A lone phenylalanine sat among the helical residues of this site, with aliphatic side chains, glutamates, lysines and tyrosines for neighbours. The target was a Spo0E family sporulation regulatory protein-aspartic acid phosphatase from Senegalia massiliensis, and the binder was a 126-residue nanobody. All structures and outcomes here were computed rather than measured, and real binding may differ.

Target: MFLNYKMKSLLIVEGVKMKINEKINIFRDELNYLISINANYYEIYKLSIYIDSLILEYYREIKKNKSS

Starting nanobody: QVQLVESGGGPVEAGGSLRLSCAASGRTSDIALFAWFRQAPGKEREFLSVLFWKSGKASIADSVKGRFTMSRDPAKITVYLQMNGLKPEDTAVYYCAALDWDNIPDIDSENGYYDWGQGTQVTVSS

Structure prediction before any mutation:
Amino acid sequence: MFLNYKMKSLLIVEGVKMKINEKINIFRDELNYLISINANYYEIYKLSIYIDSLILEYYREIKKNKSS
Amino acid sequence: QVQLVESGGGPVEAGGSLRLSCAASGRTSDIALFAWFRQAPGKEREFLSVLFWKSGKASIADSVKGRFTMSRDPAKITVYLQMNGLKPEDTAVYYCAALDWDNIPDIDSENGYYDWGQGTQVTVSS
Repeated sequence: MFLNYKMKSLLIVEGVKMKINEKINIFRDELNYLISINANYYEIYKLSIYIDSLILEYYREIKKNKSS
Repeated sequence: QVQLVESGGGPVEAGGSLRLSCAASGRTSDIALFAWFRQAPGKEREFLSVLFWKSGKASIADSVKGRFTMSRDPAKITVYLQMNGLKPEDTAVYYCAALDWDNIPDIDSENGYYDWGQGTQVTVSS
């Protein structure tokens, strides 16, 4: 039961998620917008660290695909 | 906690249009983004679109780009999914989700919780 739920979650994420490079682009555009309106520090910080995590994930995905 | 209520689903003929709504209530002050997903019978849940609440900017998945658009009404804390040129393969339960600023993960965190609605059925007949 738990394994089946976990596999379903992975398949859902894998099958229908936005491409990581597209995520990076749209989140970077949103970060630039927040900076331009002088949004609060917490929002800018959270978006910045999320973008960094996406960049690392993208790099890992490229490396994983090449080493198959 | 945020409560999300989808509406606007129903039967529609192929080539037709529908506009789905998702109204948020409860602790809505920290919502960072909304998203639309759908799940067809026997299929995986599919990402459709995301909208950043503060800017109102939206991004649409390639599979429905050109047919679906996402928008908001900031006064009502509501997002919409406009669906045009509907096809029988668009038949699914459509879900709204939201993510707040506290749940955007740090570099060390993998937990992203989405608040979800119960879904609204869209049935496209040929």

Numbering ran sequentially along each chain, not by an antibody scheme. Initially CDR2 lay over target I26, F27 and E30, CDR3 followed the helix from Y42 to Y50, and the framework touched V16 and M18. Each step changed the parent, meaning the best nanobody so far.

## Step 1: F52N/K54V

Binder F52 lay against target I26, F27 and E30, while K54 touched L34 and formed a salt bridge with E43. With F52N/K54V introduced, binding was predicted to weaken greatly. No reliable pose emerged, perhaps because a hydrophobic contact and a charge pair vanished together.

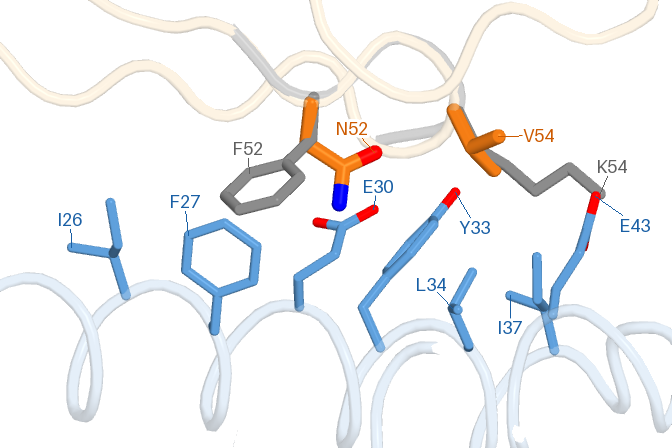
F52N/K54V laid onto the parent's pose near target F27 and E43, with old side chains gray, new ones orange and target residues blue. These views use one predicted model apiece and draw its polar contacts as dashes; the text follows the consensus of the predictions, so the two can differ.

## Step 2: F52S/S55R/D102G

Binder F52 covered the patch around target F27, S55 hydrogen-bonded to E30 and touched Y33, and D102 hydrogen-bonded to Y42. F52S/S55R/D102G amounted to a large predicted downgrade. The binder could not be placed confidently, and any of the three losses might have been responsible.

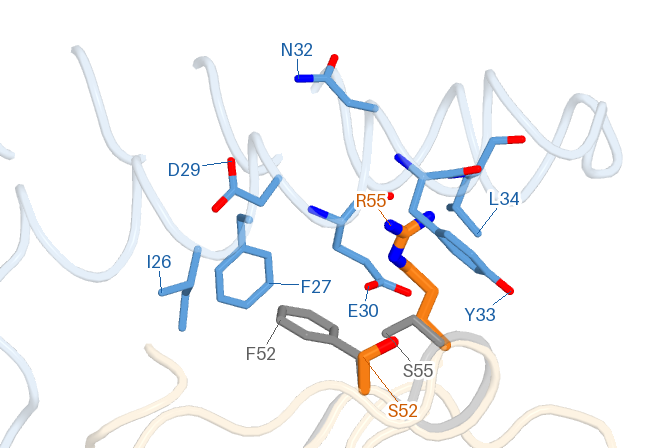
F52S/S55R laid onto the parent's pose near target F27, E30 and Y33.

## Step 3: F52Y/K54R

F52Y/K54R added a hydroxyl to the ring facing target F27 and enlarged the cation paired with E43. The computed binding outlook was strongly negative. Even these conservative changes left no trustworthy pose, suggesting a tight fit at one or both positions.

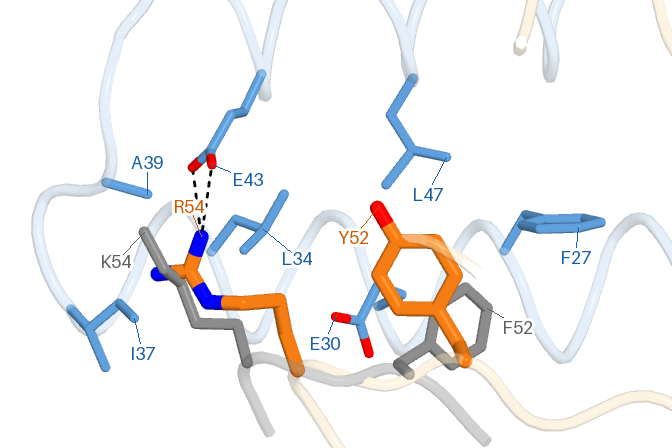
F52Y/K54R beside target F27, E30, L34 and E43.

## Step 4: S59G/P105F

Binder S59 rested on target I26, and P105 on Y50. If tested, S59G/P105F was expected to come out ahead, and it became the parent. Both new residues only grazed the target, but the pose shifted: binder D106 paired with target K17 and I107 reached K23 and F27, while I104 lost its backbone hydrogen bond to K46. Removing proline may have let CDR3 settle differently.

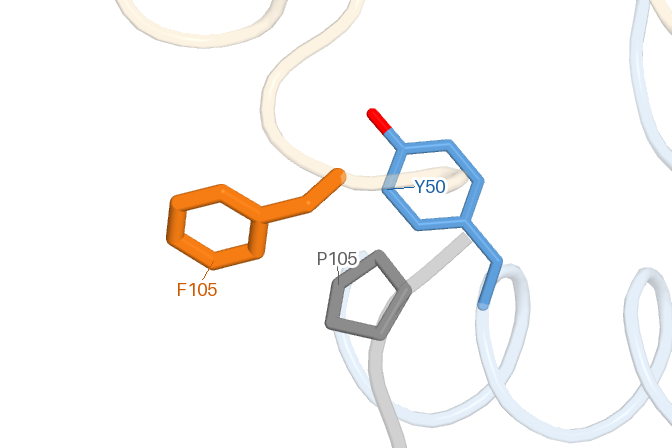
P105F beside target Y50, with the old binder laid onto the new pose.

## Step 5: S55G/F105Y

Binder S55 hydrogen-bonded to target E30 and touched Y33, while F105 skimmed Y50. With S55G/F105Y introduced, predicted binding stayed about the same, and the parent was kept. G55 and Y105 made backbone hydrogen bonds to E30 and Y50 respectively, possibly offsetting the lost serine hydroxyl.

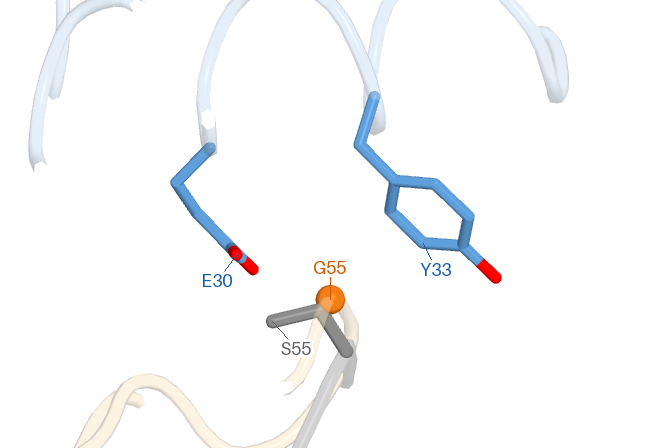
S55G beside target E30 and Y33.

## Step 6: F52M/W101F

Binder F52 covered the target's F27 patch, and W101 contacted L34, Y42, E43 and L47, hydrogen-bonding to E43. F52M/W101F counted as a predicted upgrade and was carried forward. M52 kept the same partners, while F101 lay against L34, E43, K46 and L47, and binder K54 and S55 gained backbone hydrogen bonds to target E30. Methionine apparently preserved the hydrophobic cover, and the smaller ring may have fitted better.

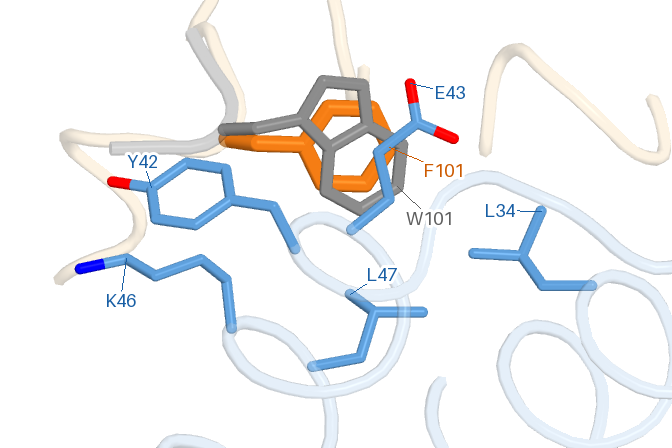
W101F among target L34, Y42, E43, K46 and L47.

## Step 7: I104R/D106Q

Binder I104 contacted target F27 and Y50, and D106 formed a salt bridge with K17. The modelled outlook for I104R/D106Q was sharply negative. No convincing pose remained, plausibly because a charge had entered a hydrophobic contact, though the lost salt bridge could also have mattered.

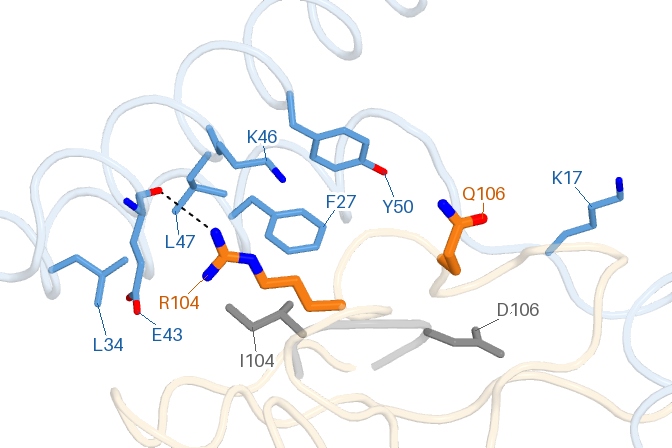
I104R/D106Q near target K17, F27 and Y50.

## Step 8: A32L/M52F/G59S

Binder A32 in CDR1 had no steady contact, M52 covered the target's F27 patch, and G59 brushed M18 and I26. A32L/M52F/G59S was predicted to finish ahead of the parent, and replaced it. L32 reached target L47, F52 kept methionine's partners, and S59 remained peripheral. The added hydrophobic contact was a likely contributor, though it was never separated from the two reversions.

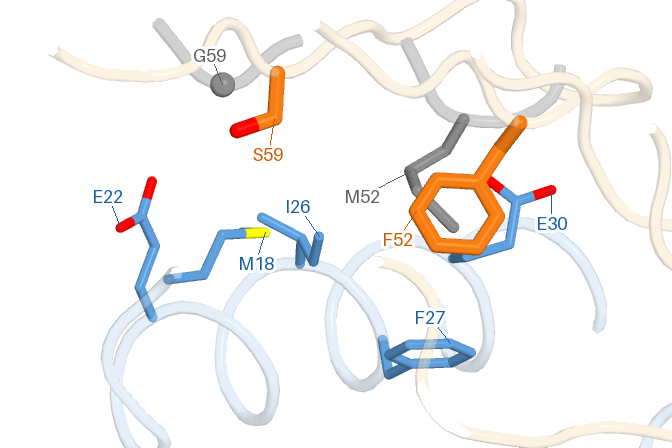
M52F/G59S near target M18, I26, F27 and E30.

## Step 9: K57S/F105G

Binder K57 grazed target D29, and F105 now made a backbone hydrogen bond to Y50. Introducing K57S/F105G left predicted binding about unchanged, so the parent stayed. S57 had no steady partner, and G105 kept the bond, suggesting that the backbone at 105 mattered more than the ring.

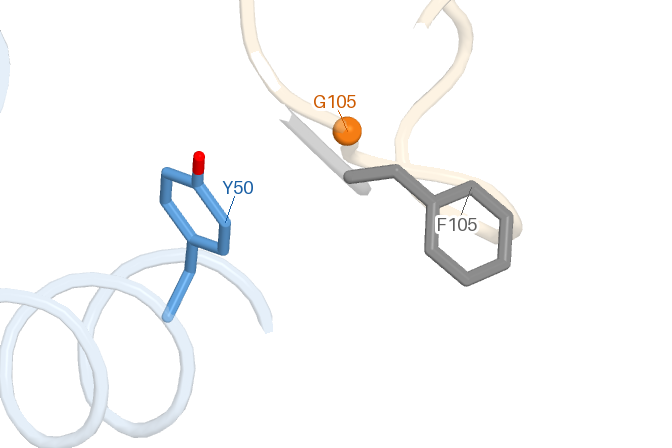
F105G beside target Y50.

## Step 10: S55A/D102E/F105Y

Binder S55 hydrogen-bonded to target E30, D102 to Y42 and K46, and F105 to Y50. S55A/D102E/F105Y read as a downgrade in the prediction. E102 and Y105 kept their contacts, but A55 lost the E30 bond, and binder D30 came near the like-charged target E43. The missing hydroxyl was a reasonable suspect.

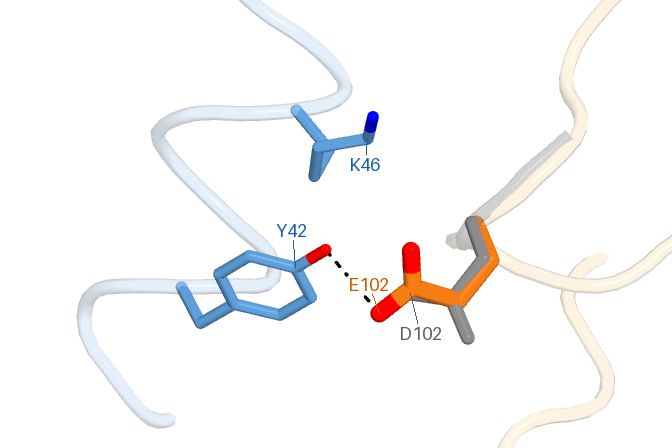
D102E beside target Y42 and K46.

## Step 11: S109D/G112A

Binder S109 brushed target K17, and G112 had no consistent contact. The predicted outlook for S109D/G112A was neutral, and neither change was kept. Binder D106 gained a salt bridge with target K23, but neither new residue steadily engaged the target, probably explaining the indifference.

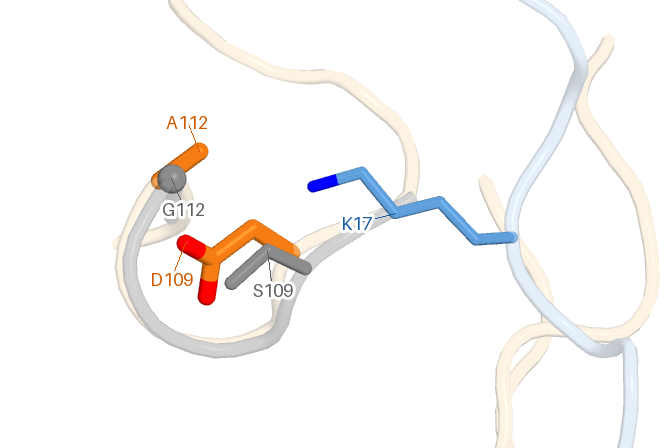
S109D/G112A near target K17.

## Step 12: F52S/D102E

Binder F52 lay on target I26, F27 and E30, and D102 held Y42 and K46. In a test, F52S/D102E was expected to fall far behind the parent. There was no dependable pose. Since E102 had kept its contacts in step 10, the small polar serine seemed the likelier cause.

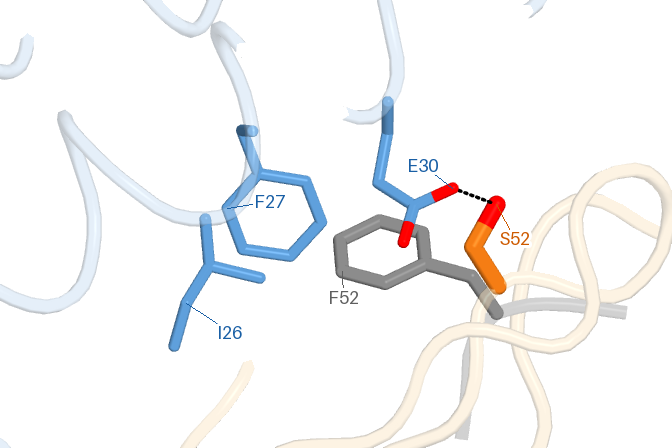
F52S facing target I26, F27 and E30.

## Step 13: K57S/F101W/F105P

Binder K57 skimmed target D29, F101 contacted L34, E43 and L47, and F105 bonded to Y50. With K57S/F101W/F105P introduced, computed binding weakened greatly. W101 retained those partners, but the pose shifted, and the backbone hydrogen bonds to target Y33, K46 and Y50 disappeared. Proline, rigid and lacking an amide hydrogen, may have distorted the loop, perhaps compounded by tryptophan's bulk.

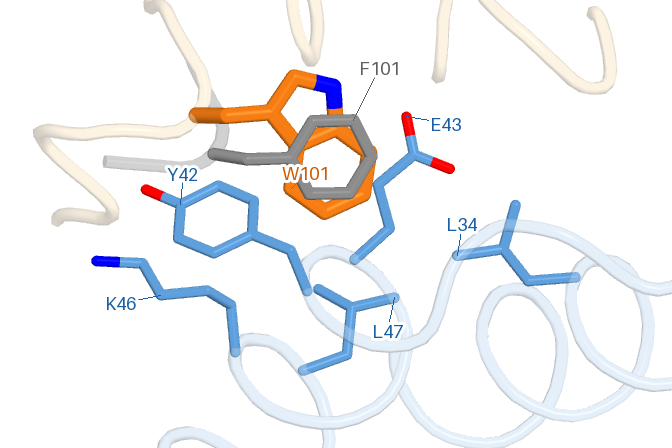
F101W among target L34, E43, K46 and L47.

## Step 14: F52S/D106E

Binder F52 covered the target's F27 patch, while D106 only grazed K23 and Y50. F52S/D106E came to a severe predicted downgrade. As with every variant carrying a polar group at 52, no pose was credible, which again pointed to a need for hydrophobic cover.

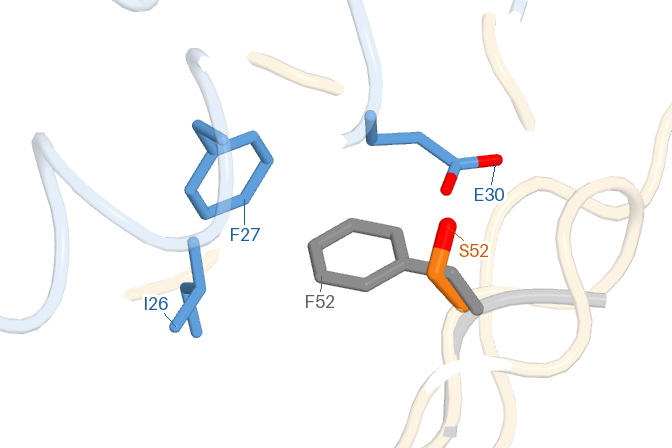
F52S laid onto the parent's pose beside target I26, F27 and E30.

## Step 15: S55D/F101L

Binder S55 hydrogen-bonded to target E30, and F101 sat against L34, E43 and L47. The computed outlook for S55D/F101L was very poor. D55 put a negative charge beside E30, and L101 touched E43 and K46 but missed both leucines. Repulsion and lost packing probably both contributed.

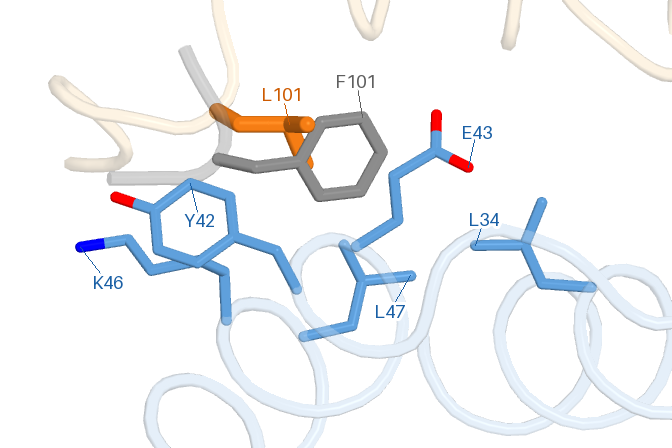
F101L near target L34, E43, K46 and L47.

## Step 16: F101R/D108W

Binder F101 contacted target L34, E43 and L47, while D108 touched K17, hydrogen-bonded to the M18 backbone and paired with K23. F101R/D108W was predicted to trail the parent by a wide margin. In a shifted pose, R101 formed a salt bridge with E43 but left the leucines, and W108 moved to target E57. The new charge pair apparently could not replace what was lost.

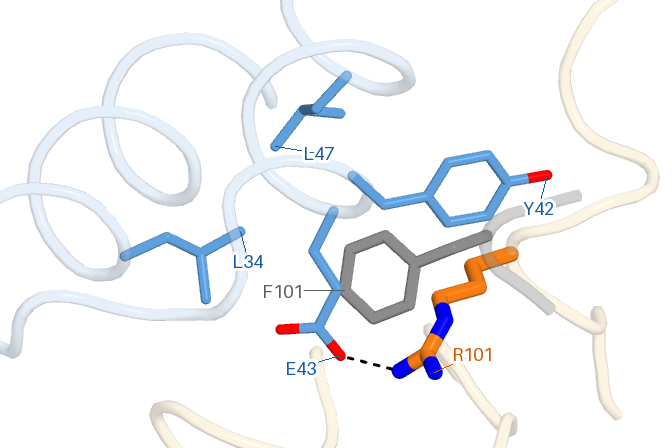
F101R near target L34, Y42, E43 and L47.

## Step 17: S55A/D102E/D108T

Binder S55 bonded to target E30, D102 to Y42 and K46, and D108 to M18 and K23. Introducing S55A/D102E/D108T was expected to weaken binding. E102 kept its hydrogen bonds, and T108 exchanged the K23 salt bridge for a hydrogen bond. As in step 10, A55 lost E30 and binder K54 lost its backbone bond to target Y33, suggesting a shared cause.

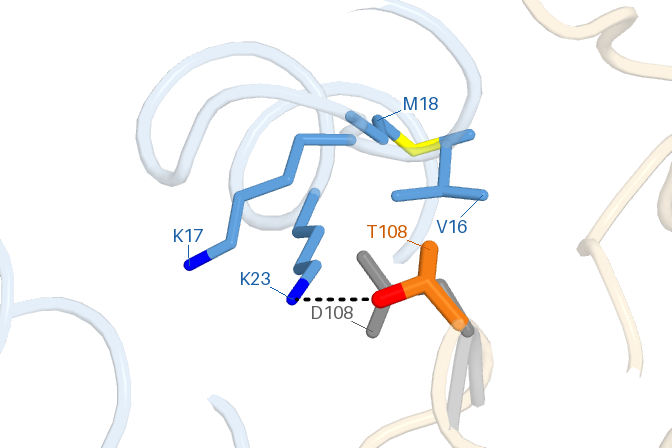
D108T near target K17, M18 and K23.

## Step 18: D102G/I104L/D106G

Binder D102 held target Y42 and K46, I104 contacted F27, K46 and Y50, and D106 brushed K23 and Y50. D102G/I104L/D106G was a modelled downgrade. The pose shifted, G102 lost the hydrogen bonds, L104 traded F27 for target L47, and G106 had no steady partner. Binder L32 and F101 both left L47, perhaps because the glycines loosened CDR3.

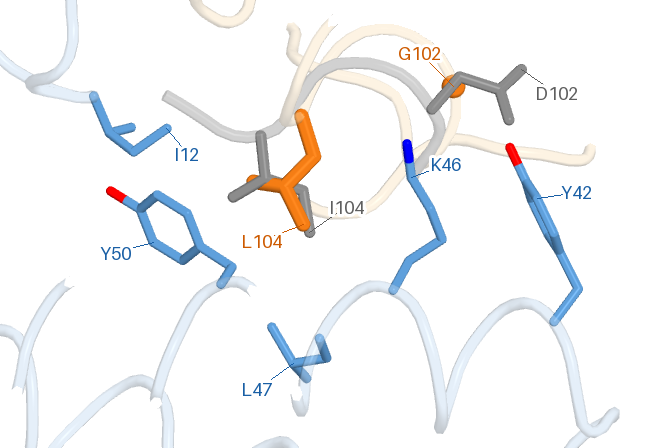
D102G/I104L near target Y42, K46, L47 and Y50, with the old binder laid onto the new pose.

## What the predictions favored

The best design came from step 8. It differed from the start by A32L/W101F/P105F and was predicted to bind far better, with a confidently modelled interface.

Final nanobody: QVQLVESGGGPVEAGGSLRLSCAASGRTSDILLFAWFRQAPGKEREFLSVLFWKSGKASIADSVKGRFTMSRDPAKITVYLQMNGLKPEDTAVYYCAALDFDNIFDIDSENGYYDWGQGTQVTVSS

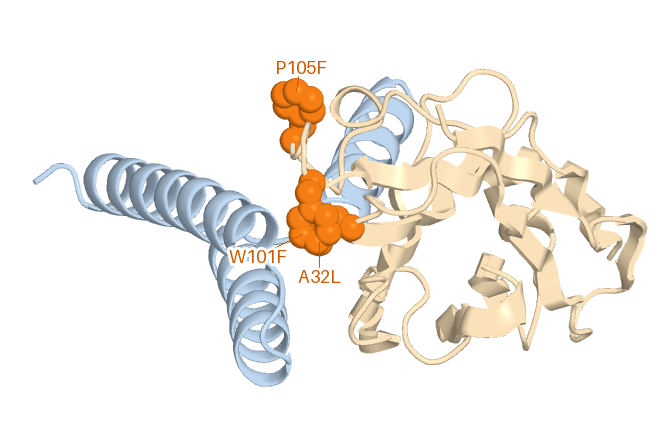
The final complex, with the target pale blue, the binder pale orange and the A32L/W101F/P105F side chains as orange spheres.

Because changes always came in groups, the preferences at single positions remained inferences. The predictions favored a hydrophobic centre on the binder: phenylalanine or methionine at 52 over target I26 and F27, phenylalanine at 101 against L34 and L47, leucine at 32 on L47, and isoleucines at 104 and 107 against F27.

Around it they favored matched polar partners, with binder K54 at target E43, S55 at E30, D102 at Y42 and D108 at K23. Binder position 105 accepted phenylalanine, tyrosine or glycine, each able to form the backbone bond to target Y50, while 57, 109 and 112 seemed permissive. The things to avoid were polar groups at 52, alanine or an acid at 55, leucine at 101, arginine at 101 or 104, and proline at 105.